# Reading a minibinder's interface with flagellar FliJ

A methionine juts from a helix of the flagellar FliJ protein of *Nocardioides*, offering a flexible, nonpolar side chain amid acidic and basic neighbours. A 65-residue minibinder is modelled with its first two helices across this site.

Target sequence: MTRRPHPADRGLGAVARVREVRERDSRLGLVAALHDLRAREARVGELEAALREHGSFVSGDMSTFVALRESLTALREELVADRARLDVARSMAVEADGRWQSDRSRLGAVEGLLERRADERRVERRRADDKDMDEVASQGWLRRSTAEGGAA

Starting binder sequence: SDDEDEARDDAKVADILQRLGAFIKGGMAFKQLKRITKRLYRSGVLTKRAAKKLTKKAKKAVAAQ

Predicted starting complex, target first:
């Protein structure tokens, strides 16, 4: 949830906003890399299945058999190429994940620091309020309003 | 032949650079690009010649950012 930064935290708040943008950008890059990886996996799986299905079937006349053999050769060549592309996609996903994990950690660190500083200020304010209440107890501000407030 | 192998290496390097382009524009560090290149060399996707070319071109692309 969005909170306005305390004046004492203006610099850290600016850092947090920069790190938020960076984390979002690296997260989107990881999503894209994973999408490509899934596409390469699916493509390789399709080719492997096609080779398995067609490689076990032989029928018909000689011209049909020759055409099938040429098709299987082409599929095997494409499978080699697509396996190489899958390796590229895997390596890119590893690096995108590492980058996102680093950005997520850096963002979390500054958010945790801001939270701790805000909590410390809340504790200090409560202590100050308790002291003020003790010092001015006879003035009646603890008794609720006087005539103007209490008359309502 | 050597000429065909070199052309194949060049085509692979160009393809990989294109795929990396968005990551380089997004601020991918050269250190990450070196790790990608090393993995692709170890897995047999890149020859040593291709890995050297990719590293050189990736370094130049990162410096241009």
């Amino acid at each position: 949830m969005t909170r306005r930064p305390h004046p004492a935290d203006r610099g850290l708040g600016a850092v947090a906003r920069v790190r938020e943008v960076r984390e979002r950008d690296s997260r989107l890059g990881l999503v894209a890399a994973l999408h490509d990886l899934r596409a390469r996996e699916a493509r390789v799986g399709e080719l492997e299945a096609a080779l398995r299905e067609h490689g076990s079937f032989v029928s018909g006349d000689m011209s049909t058999f020759v055409a099938l053999r040429e098709s299987l050769t082409a599929l095997r060549e494409e499978l080699v190429a697509d396996r190489a592309r899958l390796d590229v996609a895997r390596s890119m996903a590893v690096e995108a994940d590492g980058r996102w994990q680093s950005d997520r950690s850096r963002l979390g660190a500054v958010e945790g620091l801001l939270e701790r500083r805000a909590d410390e200020r809340r504790v200090e304010r409560r202590r100050a309020d308790d002291k003020d209440m003790d010092e001015v107890a006879s003035q009646g501000w603890l008794r609720r309003s006087t005539a103007e407030g209490g008359a309502a | 032949s050597d000429d065909e192998d070199e052309a194949r290496d060049d085509a692979k390097v160009a393809d990989i650079l294109q795929r990396l382009g968005a990551f380089i524009k997004g601020g991918m560090a050269f250190k990450q690009l070196k790790r990608i290149t090393k993995r692709l060399y170890r897995s047999g996707v890149l020859t040593k010649r291709a890995a050297k070319k990719l590293t050189k071109k990736a370094k130049k692309a990162v410096a241009a950012q």

Every structure and binding effect described here is computed rather than measured. Each mutant is compared with the parent sequence, meaning the best design so far, and all mutations are in the binder.

## 1. p.Ile36Val

Q: What does p.Ile36Val, in helix 2, do to predicted affinity?

A: It stays about level, and the parent sequence is kept. Valine is a carbon shorter but still packs against the target's Ser91, Met92 and Glu95, while binder Gln32 gains contact with target Arg99. Either branched, nonpolar residue seems to fit.

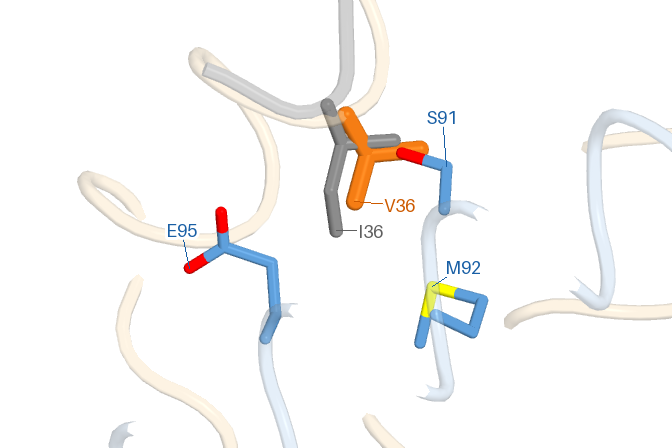
The p.Ile36Val site, with the old side chain gray, the new one orange, and target Ser91, Met92 and Glu95 blue. Throughout, dashed lines are the polar contacts of just the one model drawn; the description keeps to bonds found in a majority of the models.

## 2. p.Arg19Ser

Q: How does p.Arg19Ser, in helix 1, rank?

A: It ranks worse. The arginine lies near the target's Arg85, so serine removes a possible repulsion, yet the mutant cannot be placed reliably on FliJ. The long side chain may contribute more than the like charge costs.

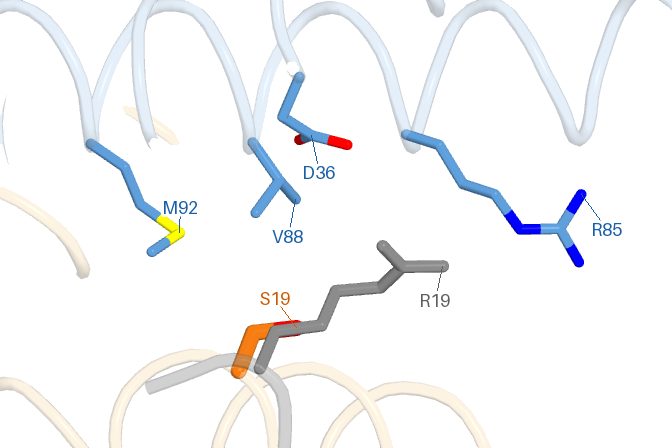
The p.Arg19Ser mutation beside target Asp36, Arg85, Val88 and Met92.

## 3. p.Gly26Trp

Q: What follows when p.Gly26Trp puts a large ring at the end of helix 1?

A: Predicted affinity falls sharply. Glycine makes no consistent target contact, and with tryptophan no convincing complex forms in the model. The indole may need more room than this spot offers.

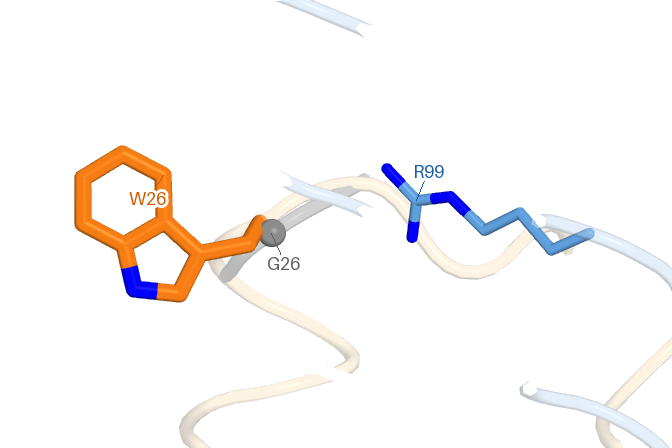
The p.Gly26Trp mutant laid onto the parent's pose, near target Arg99.

## 4. p.Val45Leu

Q: How does p.Val45Leu fare in the loop after helix 2?

A: The mutant is a far poorer predicted binder. Valine rests against the target's Ala84 and Asp87, whereas leucine leaves the binding mode uncertain. Both are nonpolar, which points to size or branching as the cause.

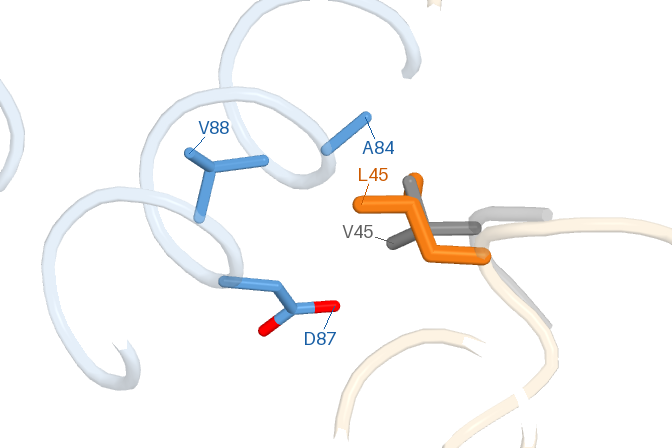
The p.Val45Leu mutation with target Ala84, Asp87 and Val88.

## 5. p.Val45Trp

Q: What about an aromatic residue there, as in p.Val45Trp?

A: This too ranks far worse. No dependable arrangement replaces valine's fit against target Ala84 and Asp87. Together with leucine, it suggests that the loop needs a compact side chain.

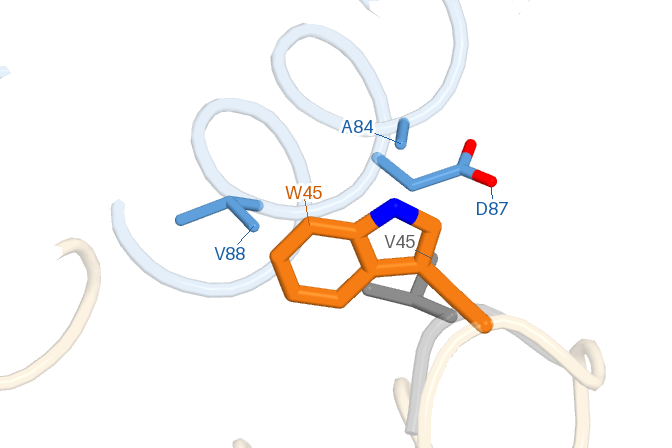
The p.Val45Trp mutant overlaid on the parent's pose, with target Ala84, Asp87 and Val88.

## 6. p.Arg39Met

Q: Where does p.Arg39Met, in helix 2, leave the design?

A: It is markedly inferior by the score. Arginine hydrogen-bonds to the target's Ser91, touches Val94 and forms a salt bridge with Glu95. Methionine keeps much of the length without the charged tip, whose loss probably explains why the mutant has no clear placement.

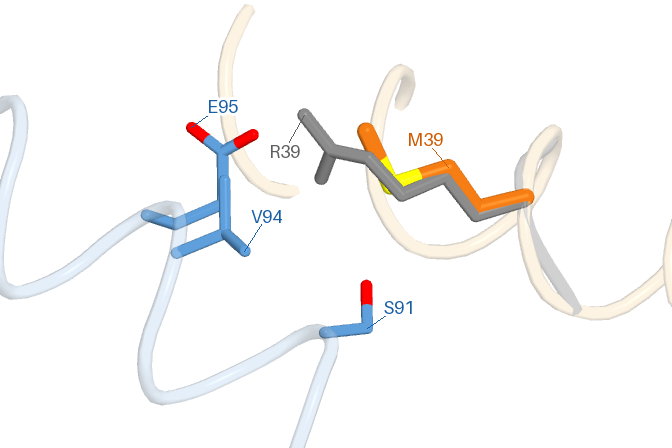
The p.Arg39Met mutant set onto the parent's pose, with target Ser91, Val94 and Glu95.

## 7. p.Arg19Asn

Q: Does predicted affinity rise or fall with p.Arg19Asn?

A: It falls steeply. The neutral amide takes away the positive charge near target Arg85, but the modelled complex becomes unreliable. As with serine, a short polar residue appears unable to stand in for arginine.

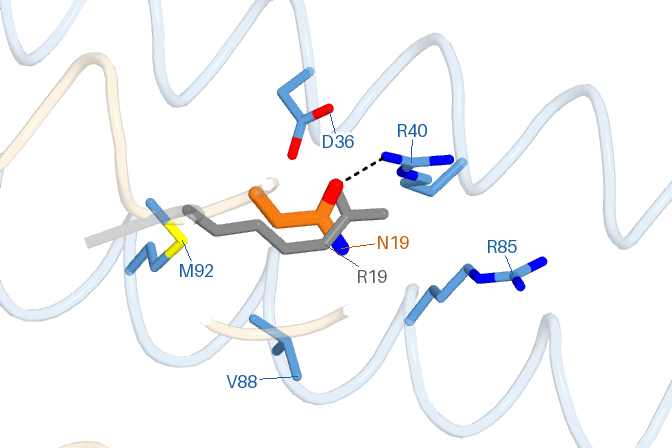
The p.Arg19Asn mutation among target Asp36, Arg40, Arg85, Val88 and Met92.

## 8. p.Gln32Ile

Q: How does p.Gln32Ile, early in helix 2, compare with the parent sequence?

A: It ranks far worse. Glutamine lies against the target's Glu95, while the mutant's position on FliJ is unresolved. A branched hydrocarbon that cannot hydrogen-bond may be ill suited to this charged patch.

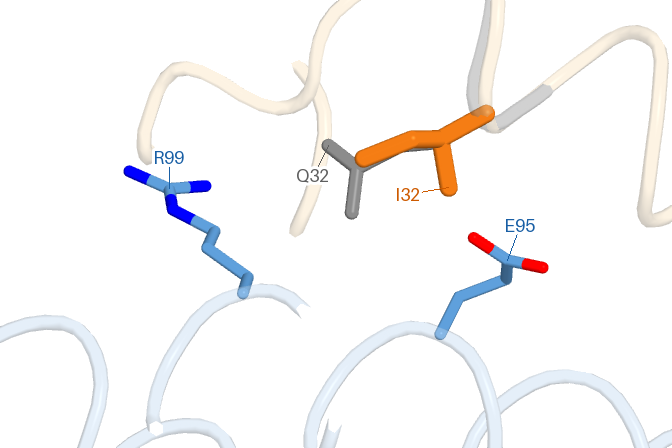
The p.Gln32Ile mutant laid onto the parent's pose, beside target Glu95 and Arg99.

## 9. p.Gln32Asn

Q: What happens with p.Gln32Asn, which keeps the amide?

A: A much poorer predicted binder results. Glutamine's contact with target Glu95 gives way to an uncertain interface. Asparagine and isoleucine both reach less far than glutamine, so length may matter as well as polarity.

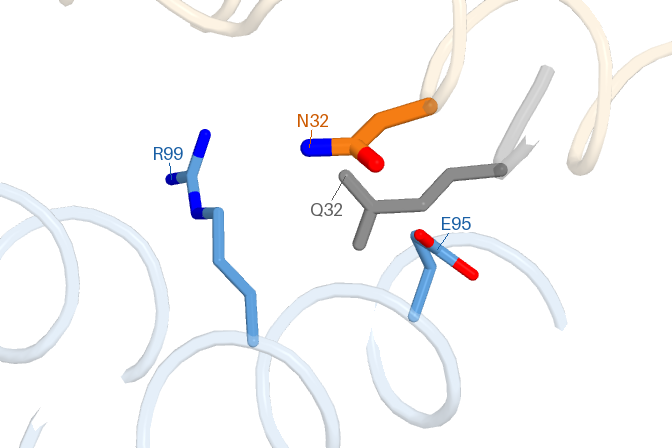
The p.Gln32Asn mutation with target Glu95 and Arg99.

## 10. p.Phe23Ile

Q: What is the effect of p.Phe23Ile, which removes a ring from helix 1?

A: The ranking is essentially unchanged, so phenylalanine stays. Isoleucine still meets the target's Ala33 and Met92. Binder Arg19 gains a hydrogen bond to the backbone of target Arg85 and packing against Val88 and Met92. However, binder Arg39 loses target Val94, and binder Leu40 and Val45 lose target Asp87. These shifts may cancel out.

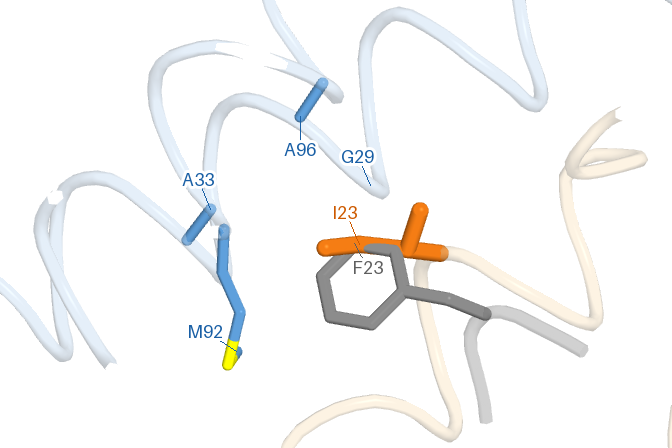
The p.Phe23Ile mutation facing target Gly29, Ala33, Met92 and Ala96.

## 11. p.Gly27Trp

Q: How does the loop between helices 1 and 2 respond to p.Gly27Trp?

A: Predicted affinity falls a long way. Glycine only grazes the target's Arg99, and the mutant has no trustworthy docking. Tryptophan could crowd the target or strain a turn that relies on glycine's flexibility.

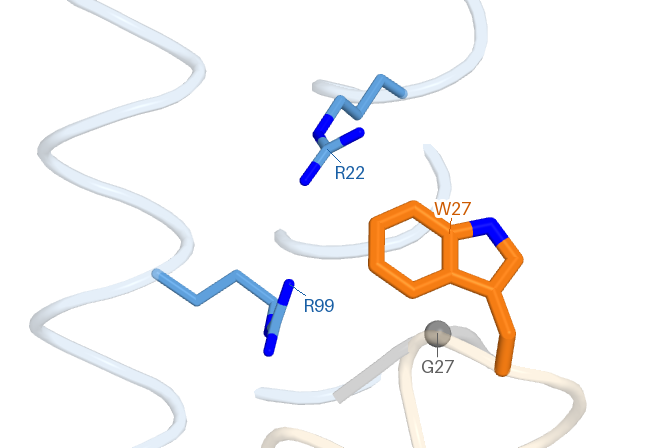
The p.Gly27Trp mutation near target Arg22 and Arg99.

## 12. p.Arg39Tyr

Q: Is p.Arg39Tyr superior or inferior by the score?

A: It is far inferior. Arginine engages target Ser91, Val94 and Glu95, but tyrosine yields no well-defined complex. Its hydroxyl can hydrogen-bond, yet like methionine it lacks a positive charge, which suggests that the salt bridge matters.

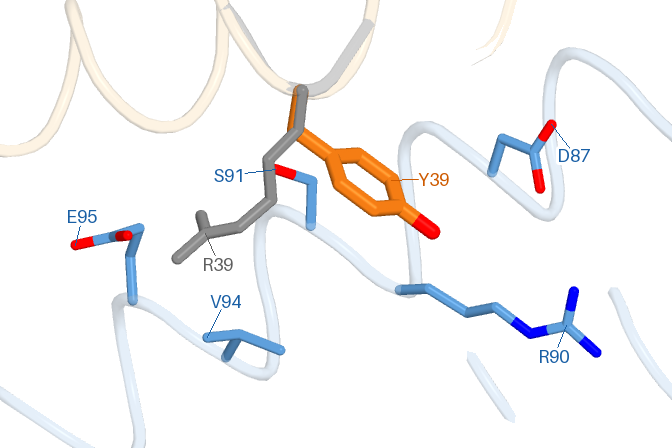
The p.Arg39Tyr mutant overlaid on the parent's pose, with target Asp87, Arg90, Ser91, Val94 and Glu95.

## 13. p.Arg35Lys

Q: What comes of exchanging basic residues in helix 2 with p.Arg35Lys?

A: The mutant ranks worse. Arginine lies against the target's Glu95 and pairs with its charge, whereas lysine leaves the binder's placement in doubt. Arginine's longer reach and broad guanidinium group may count for something beyond charge.

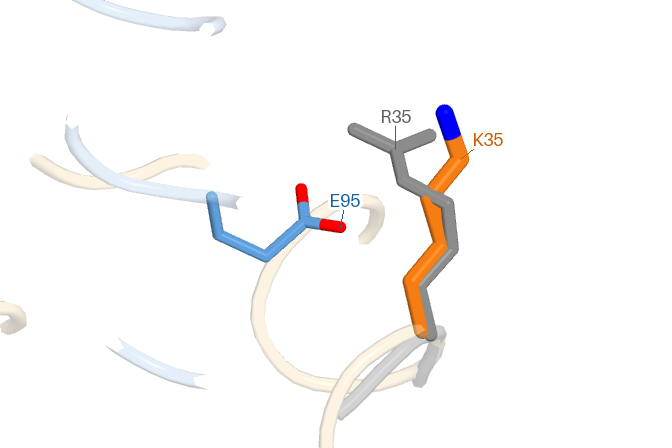
The p.Arg35Lys mutation beside target Glu95.

## 14. p.Gly26Thr

Q: How does p.Gly26Thr fare at the end of helix 1?

A: Predicted affinity rises, and this mutant becomes the parent sequence. Where glycine has no steady partner, threonine hydrogen-bonds through its backbone to the target's Arg99. A small side chain may settle the helix end in a useful position without tryptophan's bulk.

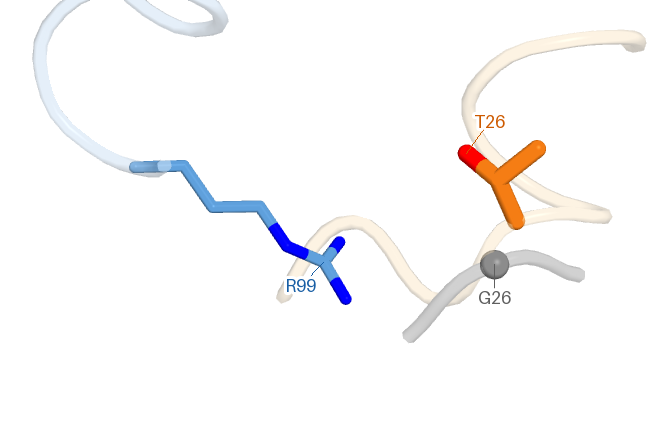
The p.Gly26Thr mutation next to target Arg99.

## 15. p.Ser43Lys

Q: What does p.Ser43Lys do late in helix 2?

A: It gives a better predicted binder and is carried forward. Serine scarcely reaches the target's Asp87, but lysine packs against it and forms a salt bridge. Binder Arg19 also gains a salt bridge with target Asp36. These attractions apparently outweigh lysine's closeness to target Arg90.

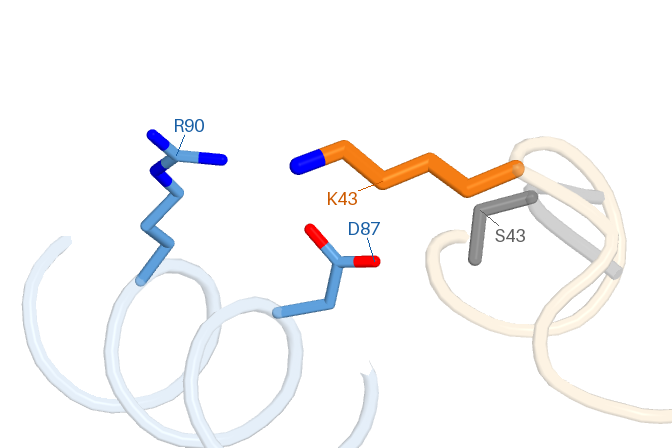
The p.Ser43Lys mutation with target Asp87 and Arg90.

## 16. p.Asp15Glu

Q: Does lengthening an acid in helix 1, with p.Asp15Glu, change the ranking?

A: The mutant is superior by the score and takes over as the parent sequence. Both acids form a salt bridge with target Arg85. Binder Arg19 now hydrogen-bonds to that residue's backbone, no longer sits close to its charge, and packs against target Val88. The benefit may therefore be indirect, with glutamate letting the arginines rearrange.

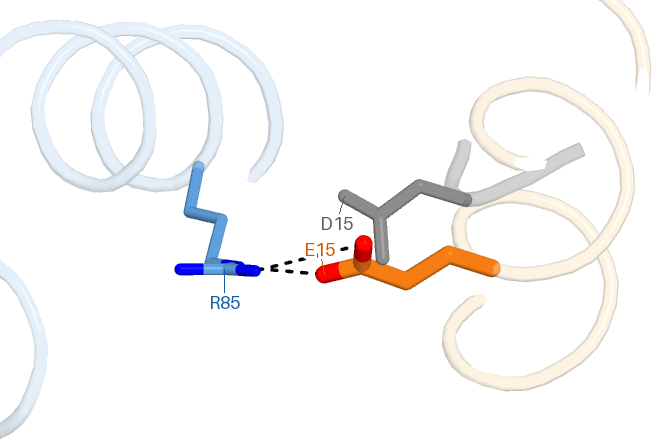
The p.Asp15Glu mutation opposite target Arg85.

## 17. p.Ile36Arg

Q: What happens when p.Ile36Arg adds a charge midway along helix 2?

A: The design ranks far worse, and isoleucine is retained. Its packing against target Ser91, Met92 and Glu95 is replaced by no credible binding mode. Despite the nearby acid, a long, charged residue probably fits badly in a space that accepts isoleucine or valine.

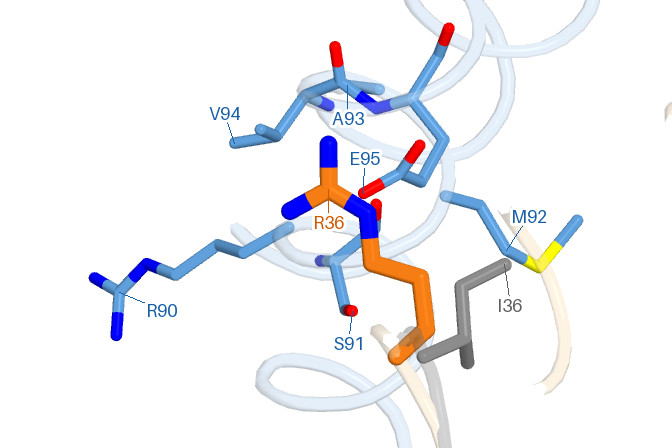
The p.Ile36Arg mutant set onto the parent's pose, along target Arg90 to Glu95.

## 18. p.Phe23Leu

Q: How does p.Phe23Leu compare with the parent sequence?

A: It ranks better and is kept. Leucine holds on to the target's Met92 and touches Gly29 in place of Ala33, while binder Met28 gains packing against target Glu95 and Ala96. Leucine's shape may let the adjacent loop settle closer. Isoleucine's neutral result comes from an earlier parent sequence, so the two are not directly comparable.

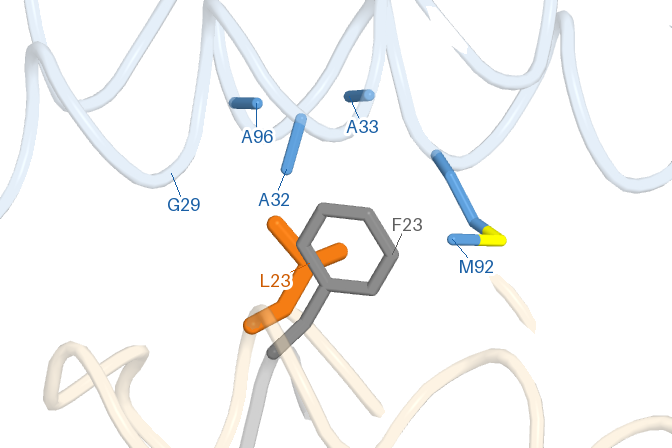
The p.Phe23Leu mutation facing target Gly29, Ala32, Ala33, Met92 and Ala96.

## 19. p.Gln32Ile

Q: How does p.Gln32Ile fare in the current parent sequence?

A: Predicted affinity again falls sharply, so glutamine stays. Here it hydrogen-bonds to the backbone of target Glu95 and packs against both that residue and target Arg99. The mutant cannot be positioned with confidence, plausibly because isoleucine lacks the reach and the amide.

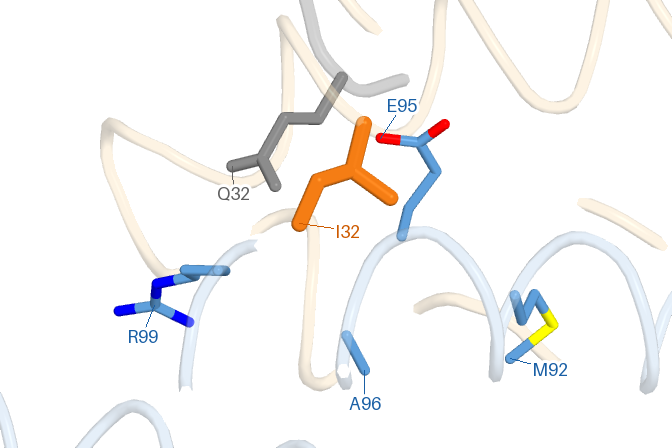
The p.Gln32Ile mutant laid onto the parent's pose, with target Met92, Glu95, Ala96 and Arg99.

## The resulting design

The best design combines p.Asp15Glu, p.Phe23Leu, p.Gly26Thr and p.Ser43Lys. It ranks far better than the start, and its interface is predicted with confidence.

Final binder sequence: SDDEDEARDDAKVAEILQRLGALIKTGMAFKQLKRITKRLYRKGVLTKRAAKKLTKKAKKAVAAQ

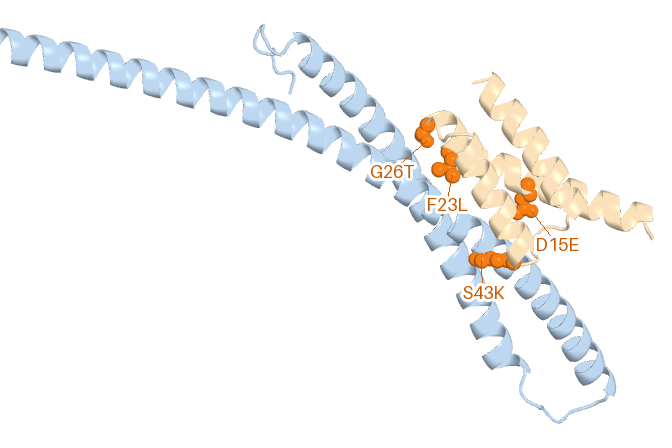
The whole final complex, with the target pale blue, the binder pale orange, and side chains that differ from the start as orange spheres.

## What FliJ wants from a binder

The predictions favor a nonpolar centre, with binder Ile16, Leu20, Leu23, Ile36 and Leu40 covering the surface around target Val88 and Met92. Medium-sized aliphatic residues suit it: binder position 23 needs no ring, and position 36 also accepts valine.

Around that centre, they favor long polar side chains matched to the target's charges. Binder Gln32, Arg35 and Arg39 converge on target Glu95, and every replacement tried for them lowers predicted affinity. Binder Glu15, Arg19 and Lys43 form salt bridges with target Arg85, Asp36 and Asp87, respectively. At the edges, compact residues rank best, with binder Thr26 hydrogen-bonding to target Arg99 and binder Val45 resting on target Ala84 and Asp87.

By these predictions, the binder changes to avoid are tryptophan at 26 or 27, larger residues at 45, arginine at 36, loss of the charge at 39, and shorter side chains at 19, 32 or 35.